# Reading an antibody interface with NusA, mutation by mutation

The target is the probable transcription termination protein NusA from Halococcus morrhuae, or possibly one domain of it: MRVTLSDTALRHIALFEDVTGASAVDCLVDDDRVCFLVATGEMSDAIGPDGTTVEQVEERLDKRVSLVENADTAELFVANALAPAVVHNVTISENASTVAYAEVDRADTGVAIGRDGETIETARRLAERQFDIDDIELA

The starting binder is an antibody Fv, made of a heavy and a light variable domain: VH: EVQLVQSGAEVKKPGSSVKVSCKASGYTFSRYNIGWVRQAPGQGLEWMGQISPSLGRTRYAQKFQGRVTITADESTTTAYMELSGLTSDDTAVYYCAREHYGSGFDYWGQGTTVTVSS VL: EIVLTQSPDFQSVTPKEKVTITCRASQRIGSYLHWYQQKPDQPPKLLIKDAPKSISGVPSRFSGSGSGTDFTLTINGLEAEDAGTYYCQQSYETPVTFGPGTKVDIK

Co-folded model of the target and the binder:
Amino acid sequence: MRVTLSDTALRHIALFEDVTGASAVDCLVDDDRVCFLVATGEMSDAIGPDGTTVEQVEERLDKRVSLVENADTAELFVANALAPAVVHNVTISENASTVAYAEVDRADTGVAIGRDGETIETARRLAERQFDIDDIELA
Amino acid sequence: EVQLVQSGAEVKKPGSSVKVSCKASGYTFSRYNIGWVRQAPGQGLEWMGQISPSLGRTRYAQKFQGRVTITADESTTTAYMELSGLTSDDTAVYYCAREHYGSGFDYWGQGTTVTVSS
Amino acid sequence: EIVLTQSPDFQSVTPKEKVTITCRASQRIGSYLHWYQQKPDQPPKLLIKDAPKSISGVPSRFSGSGSGTDFTLTINGLEAEDAGTYYCQQSYETPVTFGPGTKVDIK
Repeated sequence: MRVTLSDTALRHIALFEDVTGASAVDCLVDDDRVCFLVATGEMSDAIGPDGTTVEQVEERLDKRVSLVENADTAELFVANALAPAVVHNVTISENASTVAYAEVDRADTGVAIGRDGETIETARRLAERQFDIDDIELA
Repeated sequence: EVQLVQSGAEVKKPGSSVKVSCKASGYTFSRYNIGWVRQAPGQGLEWMGQISPSLGRTRYAQKFQGRVTITADESTTTAYMELSGLTSDDTAVYYCAREHYGSGFDYWGQGTTVTVSS
Repeated sequence: EIVLTQSPDFQSVTPKEKVTITCRASQRIGSYLHWYQQKPDQPPKLLIKDAPKSISGVPSRFSGSGSGTDFTLTINGLEAEDAGTYYCQQSYETPVTFGPGTKVDIK
């Protein structure tokens, strides 16, 4: 395992898995929100009918919850982390630092950034933890 | 049937150490944390620390940091708590208890009475 | 570390009446709050977990409610066998902490 989970993250993952039946690979914990990196193929279990399952997790945590689907490649991972924004392509550049360049549909740039930059910042944190990507730039 | 069976009562002198064992059975030992909770006569419950056996990860209450060592032996499914530098304030019943990450302590040992007297 | 307070410290209650015990956390802890019953010379027994979740084998007269910082354990129709001390406990983070306890006696 390449990432270290705090005690709080481990507790939130246990709650998430108990409520949803899905597996979480990583968990980012903030004061008012939590983001789960959901095992590939398990997003619909995590969300549930009309979002009711993830809403139960939010109630139990007393925090907003966001979900990102895990992926085996850095390119797909970055695209997943920016969902539901439409990402046409992701290119990884490895020079002095490793940067992912995400070509986001022009109509979805705001979605990819998210309110107060939450989506892009979450994507950057997960990409760094999982793939050692130093930054994500929207194109 | 989940069981946590603790070692027997101990009488100790000030300045010595005590090591209490907690033999777990009836479940997959590595899937649960073992916490240690003590209770002085007539007092409430005080969490001392816990271990995640599969991770080898321990956490201690700050009050006991440096005096307590919690370990686990997966091959014997036994957890241990050792408390050093004993004083009369350490006279208490010491419990081990099982926890799945954040879900509360669902099974408890029978308790081990430790008496520290000069 | 997260401090839990309980109210009241002590209650003397007539059988069949309702008992209400409150627990307050020094910060938001979601539903990571559990309730224990302890009878003299026995280890604590888990009654309610994850704020409202009942435990199999625990009588239905015991119920839990609350989230965030304010939690309540209710015994609806106290029985003689319910005398003992009740503790809340948070599992949101380490160090894990317990409330100071509420002693319940039967009149």

Binder residues carry H: for the heavy chain or L: for the light chain, and target residues have no prefix. Numbering runs sequentially along each chain. All structures and binding outcomes here are computational estimates, and none has been measured.

The site is mostly helical and rich in charge. One stretch presents D7, R11, H12 and D18 among the nonpolar L10, A14 and L15. Another supplies R60 and L61, then runs into a loop at D62. In the starting design, the heavy chain covers the D7 end, the light chain reaches across to D18 and D62, and both meet R11. Each step mutates the incumbent, the best design so far, and is compared with it.

## 1. What do H:Q50Y and H:H100Y do together?

Predicted binding is stronger with this pair. In CDR-H2, H:Q50 only grazes R11, whereas H:Y50 hydrogen-bonds to D7. In CDR-H3, H:H100 hardly reaches A14, while H:Y100 rests against it.

Both tyrosines seem to turn a marginal contact into a useful one, although this step cannot divide the credit. The double mutant becomes the incumbent.

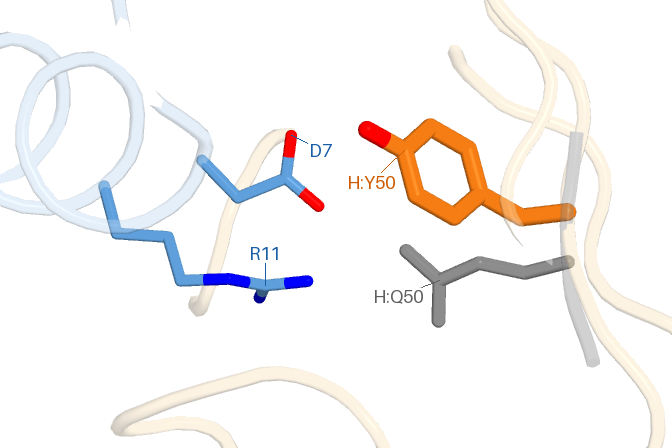
H:Q50Y near D7 and R11, with the old side chain in gray, the new one in orange and target residues in blue. Each close-up shows one of several predicted models, with close polar atoms joined by dashes; the text follows the consensus of the predictions, so the two can differ.

## 2. Does the extra length of L:D50E matter?

Computed binding stays about level. This CDR-L2 position lies between opposite charges, and either acid forms a salt bridge with R60 while sitting close to the negative D18. An extra methylene apparently leaves that compromise intact.

Elsewhere, L:R28 gains a salt bridge with D32 and H:E99 loses its bridge with R11, among other shifts. The incumbent stays.

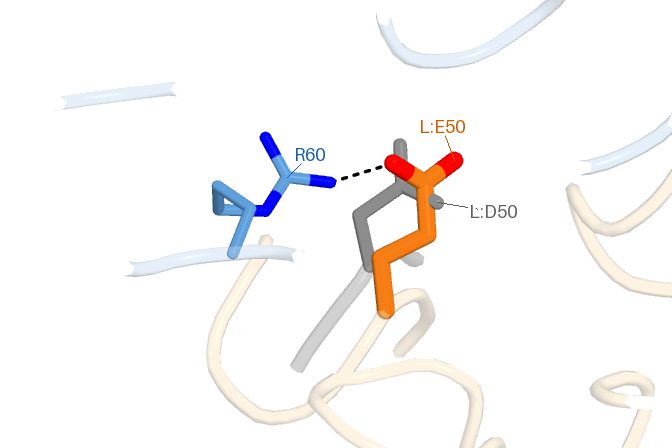
L:D50E shown with the target's R60.

## 3. How does H:R57W fare in CDR-H2?

This variant is expected to be a weaker binder. H:R57 forms a salt bridge with D7 and a hydrogen bond to the backbone of L5. Tryptophan gives up both and lies against L10 instead.

Even with H:Y50 and L:T94 settling against D7, nonpolar contact seems a poor trade for a positive group that can serve an acid and the nearby backbone at once. The arginine is kept.

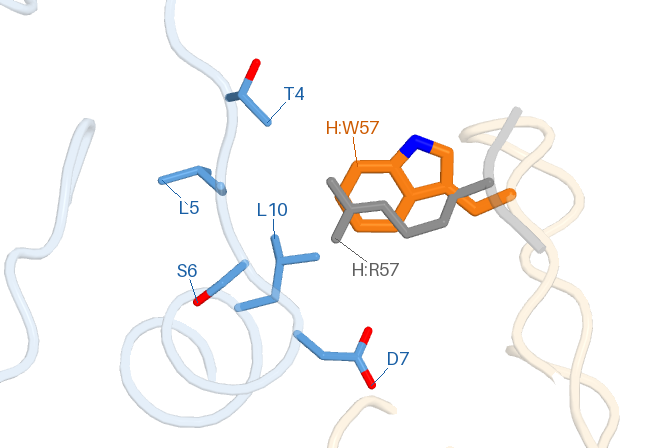
H:R57W alongside T4, L5, S6, D7 and L10.

## 4. What happens with L:R28Q in CDR-L1?

Predicted binding is far weaker. L:R28 pairs with D62 in the target's loop, and glutamine, though still polar, is shorter and has no charge to offer an aspartate.

The model cannot place this variant reliably, so its new contacts are unknown. Since only one residue changes, a reasonable inference is that the salt bridge anchors this end of the interface. The mutation is dropped.

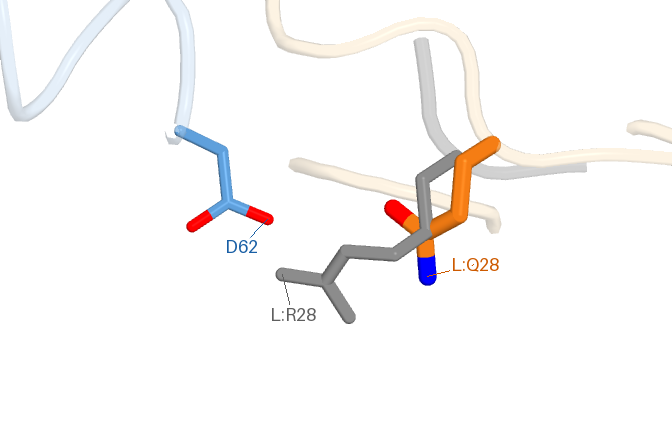
L:R28Q shown with the target's D62.

## 5. What does a histidine bring in L:D50H?

By the model, the variant is about as likely to bind as the incumbent. Histidine gives up the aspartate's salt bridge with R60, but replaces the like-charge encounter at D18 with a hydrogen bond and leans on L15 and D18.

Around it, L:K49 gains a salt bridge with D18 and the L:Y92 backbone bonds to R11, while H:E99 and H:Y101 lose their hold on R11. Gains and losses may simply cancel, and the incumbent is unchanged.

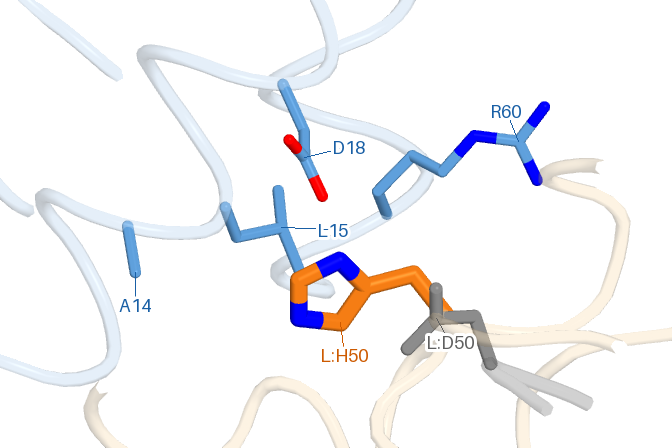
L:D50H among A14, L15, D18 and R60.

## 6. What about L:D50Y at the same position?

Computed binding goes up. Tyrosine also trades the R60 salt bridge and the repulsion from D18 for contact with L15 and D18. Its neighbors respond much as before: L:K49 pairs with D18, L:Y92 bonds to R11, and H:E99 and H:Y101 lose their R11 contacts.

Removing the negative charge is unlikely to be the whole explanation, because histidine does that too. The larger ring may cover this patch more fully, though the contacts alone do not show it. L:D50Y is carried forward.

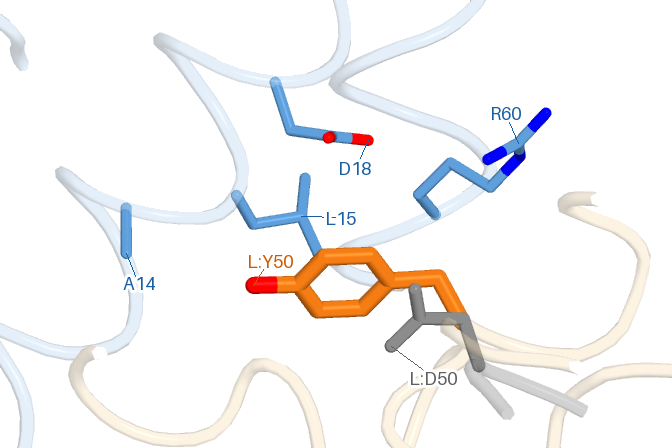
L:D50Y among A14, L15, D18 and R60.

## 7. How do H:S52K and L:Y32L work as a pair?

The combination is computed to be highly unfavorable. In the incumbent, H:S52 in CDR-H2 has no consistent target contact. L:Y32 in CDR-L1, however, nestles against R11, H12, L15 and L61, and hydrogen-bonds to H12 and to the backbone of R11 and H12.

The variant has no trustworthy bound arrangement. A leucine side chain cannot make those hydrogen bonds, so it is the natural suspect, but the new lysine could also contribute. Neither mutation is kept.

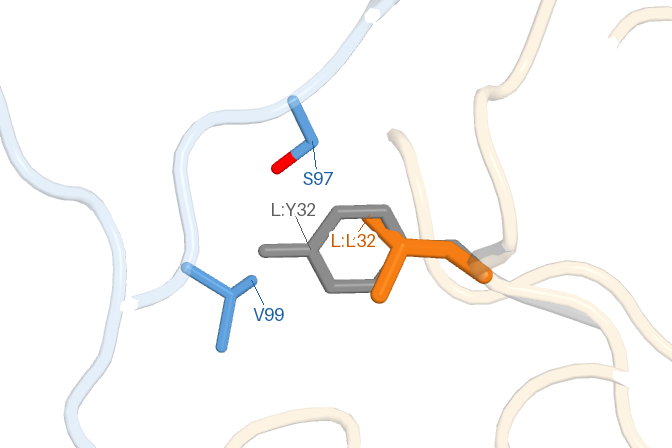
L:Y32L with the target's S97 and V99, the old binder overlaid on the new pose.

## 8. What does H:Y100M change in CDR-H3?

The methionine variant is less likely to bind, by the model. Tyrosine sits against A14, whereas methionine only brushes it. H:Y101 regains contact with R11, but L:P52 comes away from R60 and L:Y92 loses its backbone bond to R11.

Histidine also falls short of A14 in the starting design, which suggests that so small a target side chain is best met by a long, rigid ring. H:Y100 stays.

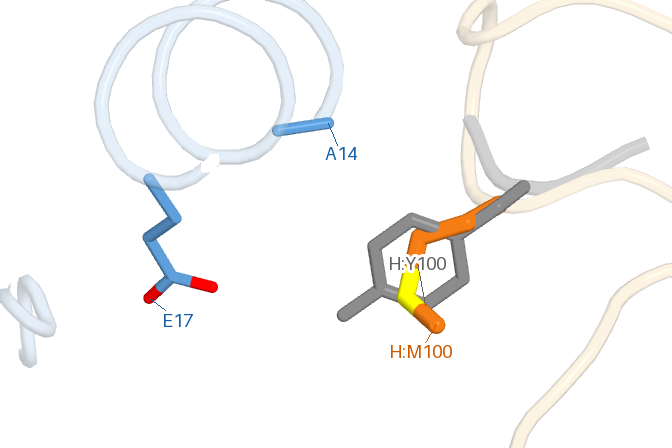
H:Y100M shown with A14 and E17.

## 9. Where do H:L55F and H:R59H take the design?

Predicted binding is essentially unchanged by these CDR-H2 mutations. Phenylalanine rests on L10, which leucine scarcely reaches. Histidine replaces the H:R59 salt bridge to D7 with a hydrogen bond and close packing.

Added nonpolar contact might offset a lost charge pair, or both changes might be neutral. The step cannot distinguish these readings, and the incumbent holds.

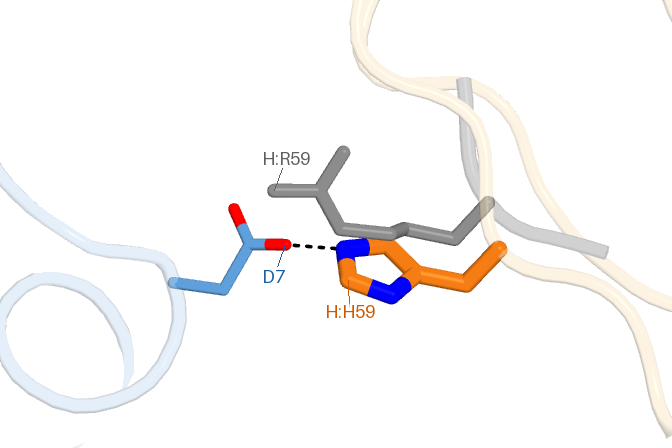
H:R59H shown with the target's D7.

## 10. What follows from H:S52I with L:P52D?

The result is expected to be a stronger binder. In CDR-L2, L:P52 merely lies against R60, while aspartate forms a salt bridge with it. L:Y50 adds a backbone hydrogen bond to R60, and L:K53 moves against that arginine despite their like charges. On the heavy chain, isoleucine skims D7 and L10, where serine has no lasting contact.

The aspartate gives R60 an acidic partner again after the loss of L:D50. That is a plausible source of the gain, but neither mutation is tested alone. Both enter the incumbent.

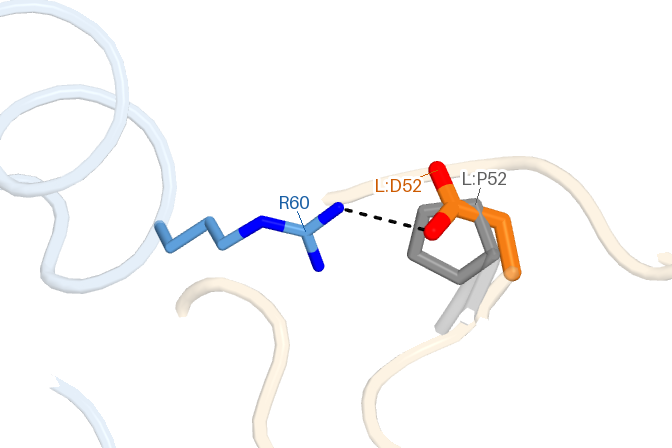
L:P52D shown with the target's R60.

## 11. What is the effect of L:V96F in CDR-L3?

Computed binding goes down sharply. L:V96 makes no regular contact with the target, and with phenylalanine the model finds no dependable placement for the antibody.

The ring might disturb nearby loops or bring a purely nonpolar group into polar surroundings, but there are no reliable contacts to explain the result. Valine remains in the incumbent.

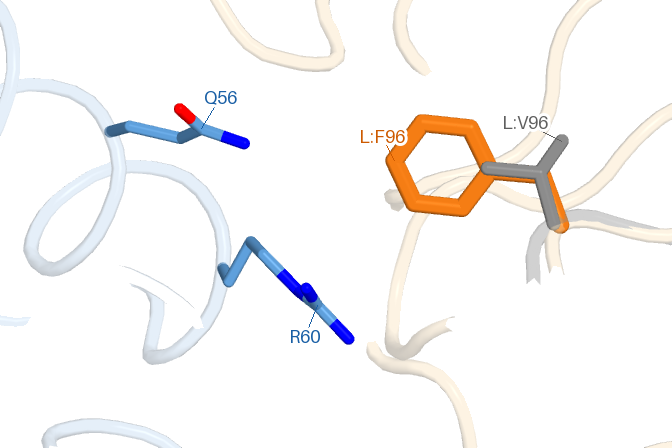
L:V96F with Q56 and R60, the old binder overlaid on the new pose.

## 12. Does the framework mutation L:K49A make a difference?

It is computed to be roughly neutral. Alanine loses the lysine's salt bridge with D18 and makes no stable contact of its own. L:Y50 also eases off D18 and L:K53 withdraws from R60, while H:Y50 gains a hydrogen bond to R11.

L:K53 still pairs with D18, which may make L:K49 dispensable in a way that L:R28 is not. The incumbent keeps its lysine.

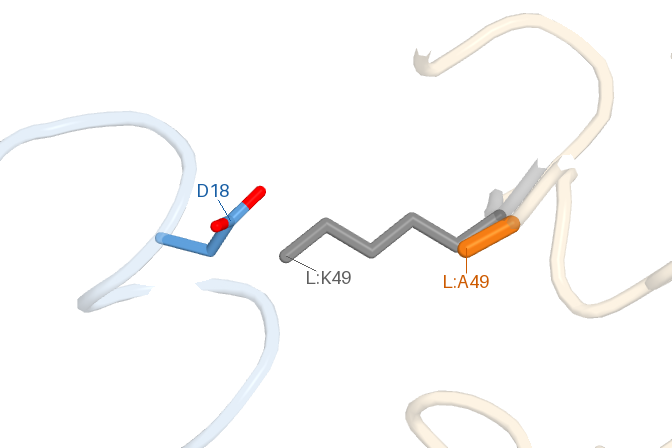
L:K49A shown with the target's D18.

## 13. What is the effect of L:V96Y in CDR-L3?

Predicted binding is stronger. Where valine has no steady partner, tyrosine packs against R11, and H:Y50 gains a hydrogen bond to the same arginine.

Phenylalanine is nearly as large and just as aromatic, so neither bulk nor the ring alone explains both outcomes. The hydroxyl may suit the polar surroundings or orient the ring, although it shows no hydrogen bond to the target. L:V96Y joins the incumbent.

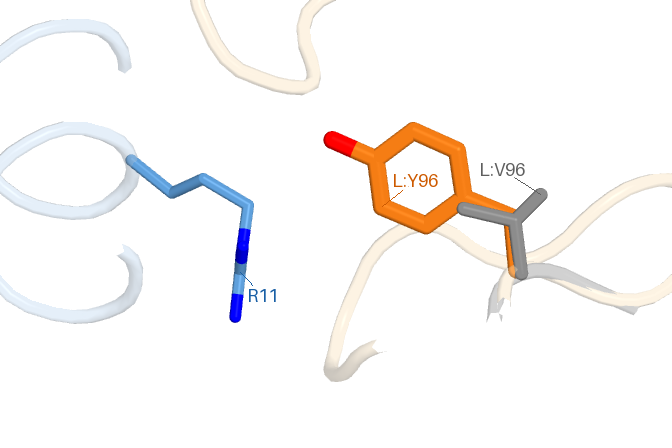
L:V96Y shown with the target's R11.

## 14. What comes of pairing H:G102W with L:Y50V?

By the model, this variant is much less likely to bind. In the incumbent, H:G102 in CDR-H3 lightly touches R11, while L:Y50 covers L15 and D18 and makes a backbone hydrogen bond to R60.

No convincing complex emerges for the mutant. Tryptophan may crowd a spot that suits glycine, valine may be too short to replace the ring, or both may matter. The pair is set aside.

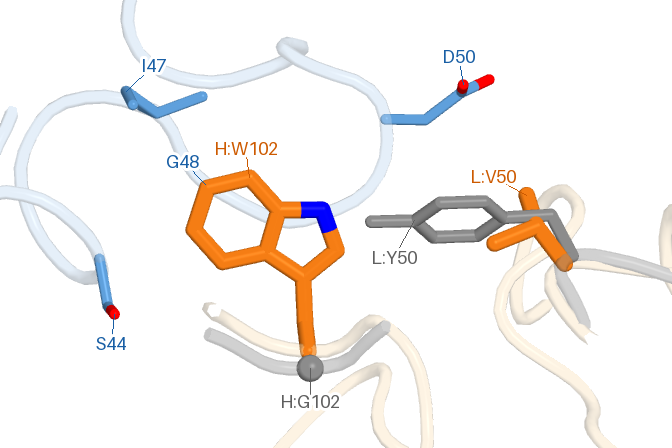
L:Y50V and H:G102W with the target's S44, I47, G48 and D50, the old binder overlaid on the new pose.

## What does NusA want from a binder?

The best design overall comes from step 13 and is expected to be a far stronger binder than the start, with a confidently modelled interface. It carries H:Q50Y, H:S52I, H:H100Y, L:D50Y, L:P52D and L:V96Y.

Its sequence is: VH: EVQLVQSGAEVKKPGSSVKVSCKASGYTFSRYNIGWVRQAPGQGLEWMGYIIPSLGRTRYAQKFQGRVTITADESTTTAYMELSGLTSDDTAVYYCAREYYGSGFDYWGQGTTVTVSS VL: EIVLTQSPDFQSVTPKEKVTITCRASQRIGSYLHWYQQKPDQPPKLLIKYADKSISGVPSRFSGSGSGTDFTLTINGLEAEDAGTYYCQQSYETPYTFGPGTKVDIK

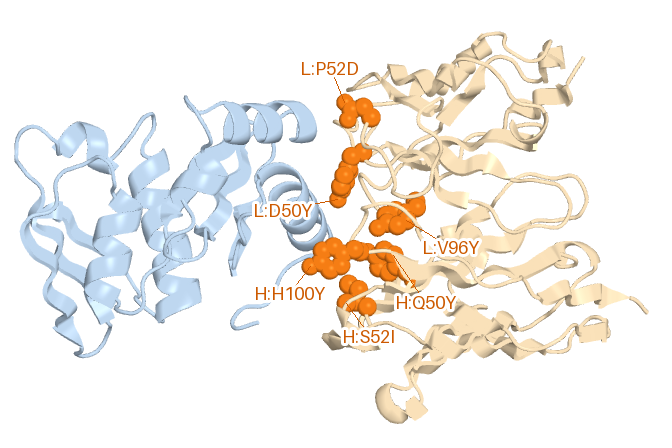
The whole final complex, with the target in pale blue, the binder in pale orange and side chains that differ from the start as orange spheres.

The predictions favor tyrosines across the helical face. L:Y32 sits among R11, H12, L15 and L61, with L:Y50 over L15 and D18, H:Y100 on A14 and H:Y101 on L10. L:Y96 lies against R11, and H:Y50 hydrogen-bonds to D7 and R11.

Around those rings, they favor complementary charges: L:R28 for D62, H:R57 for D7, a lysine near D18, and probably the acid L:D52 for R60. L:K49 and H:R59 appear more open to substitution.

They argue against removing the charge of L:R28 or H:R57, swapping H:Y100 for methionine, or treating phenylalanine as a stand-in for L:Y96. An acid close to D18 also fares less well than tyrosine. Shrinking L:Y32 or L:Y50 to an aliphatic side chain looks risky, though each was tried only alongside another mutation.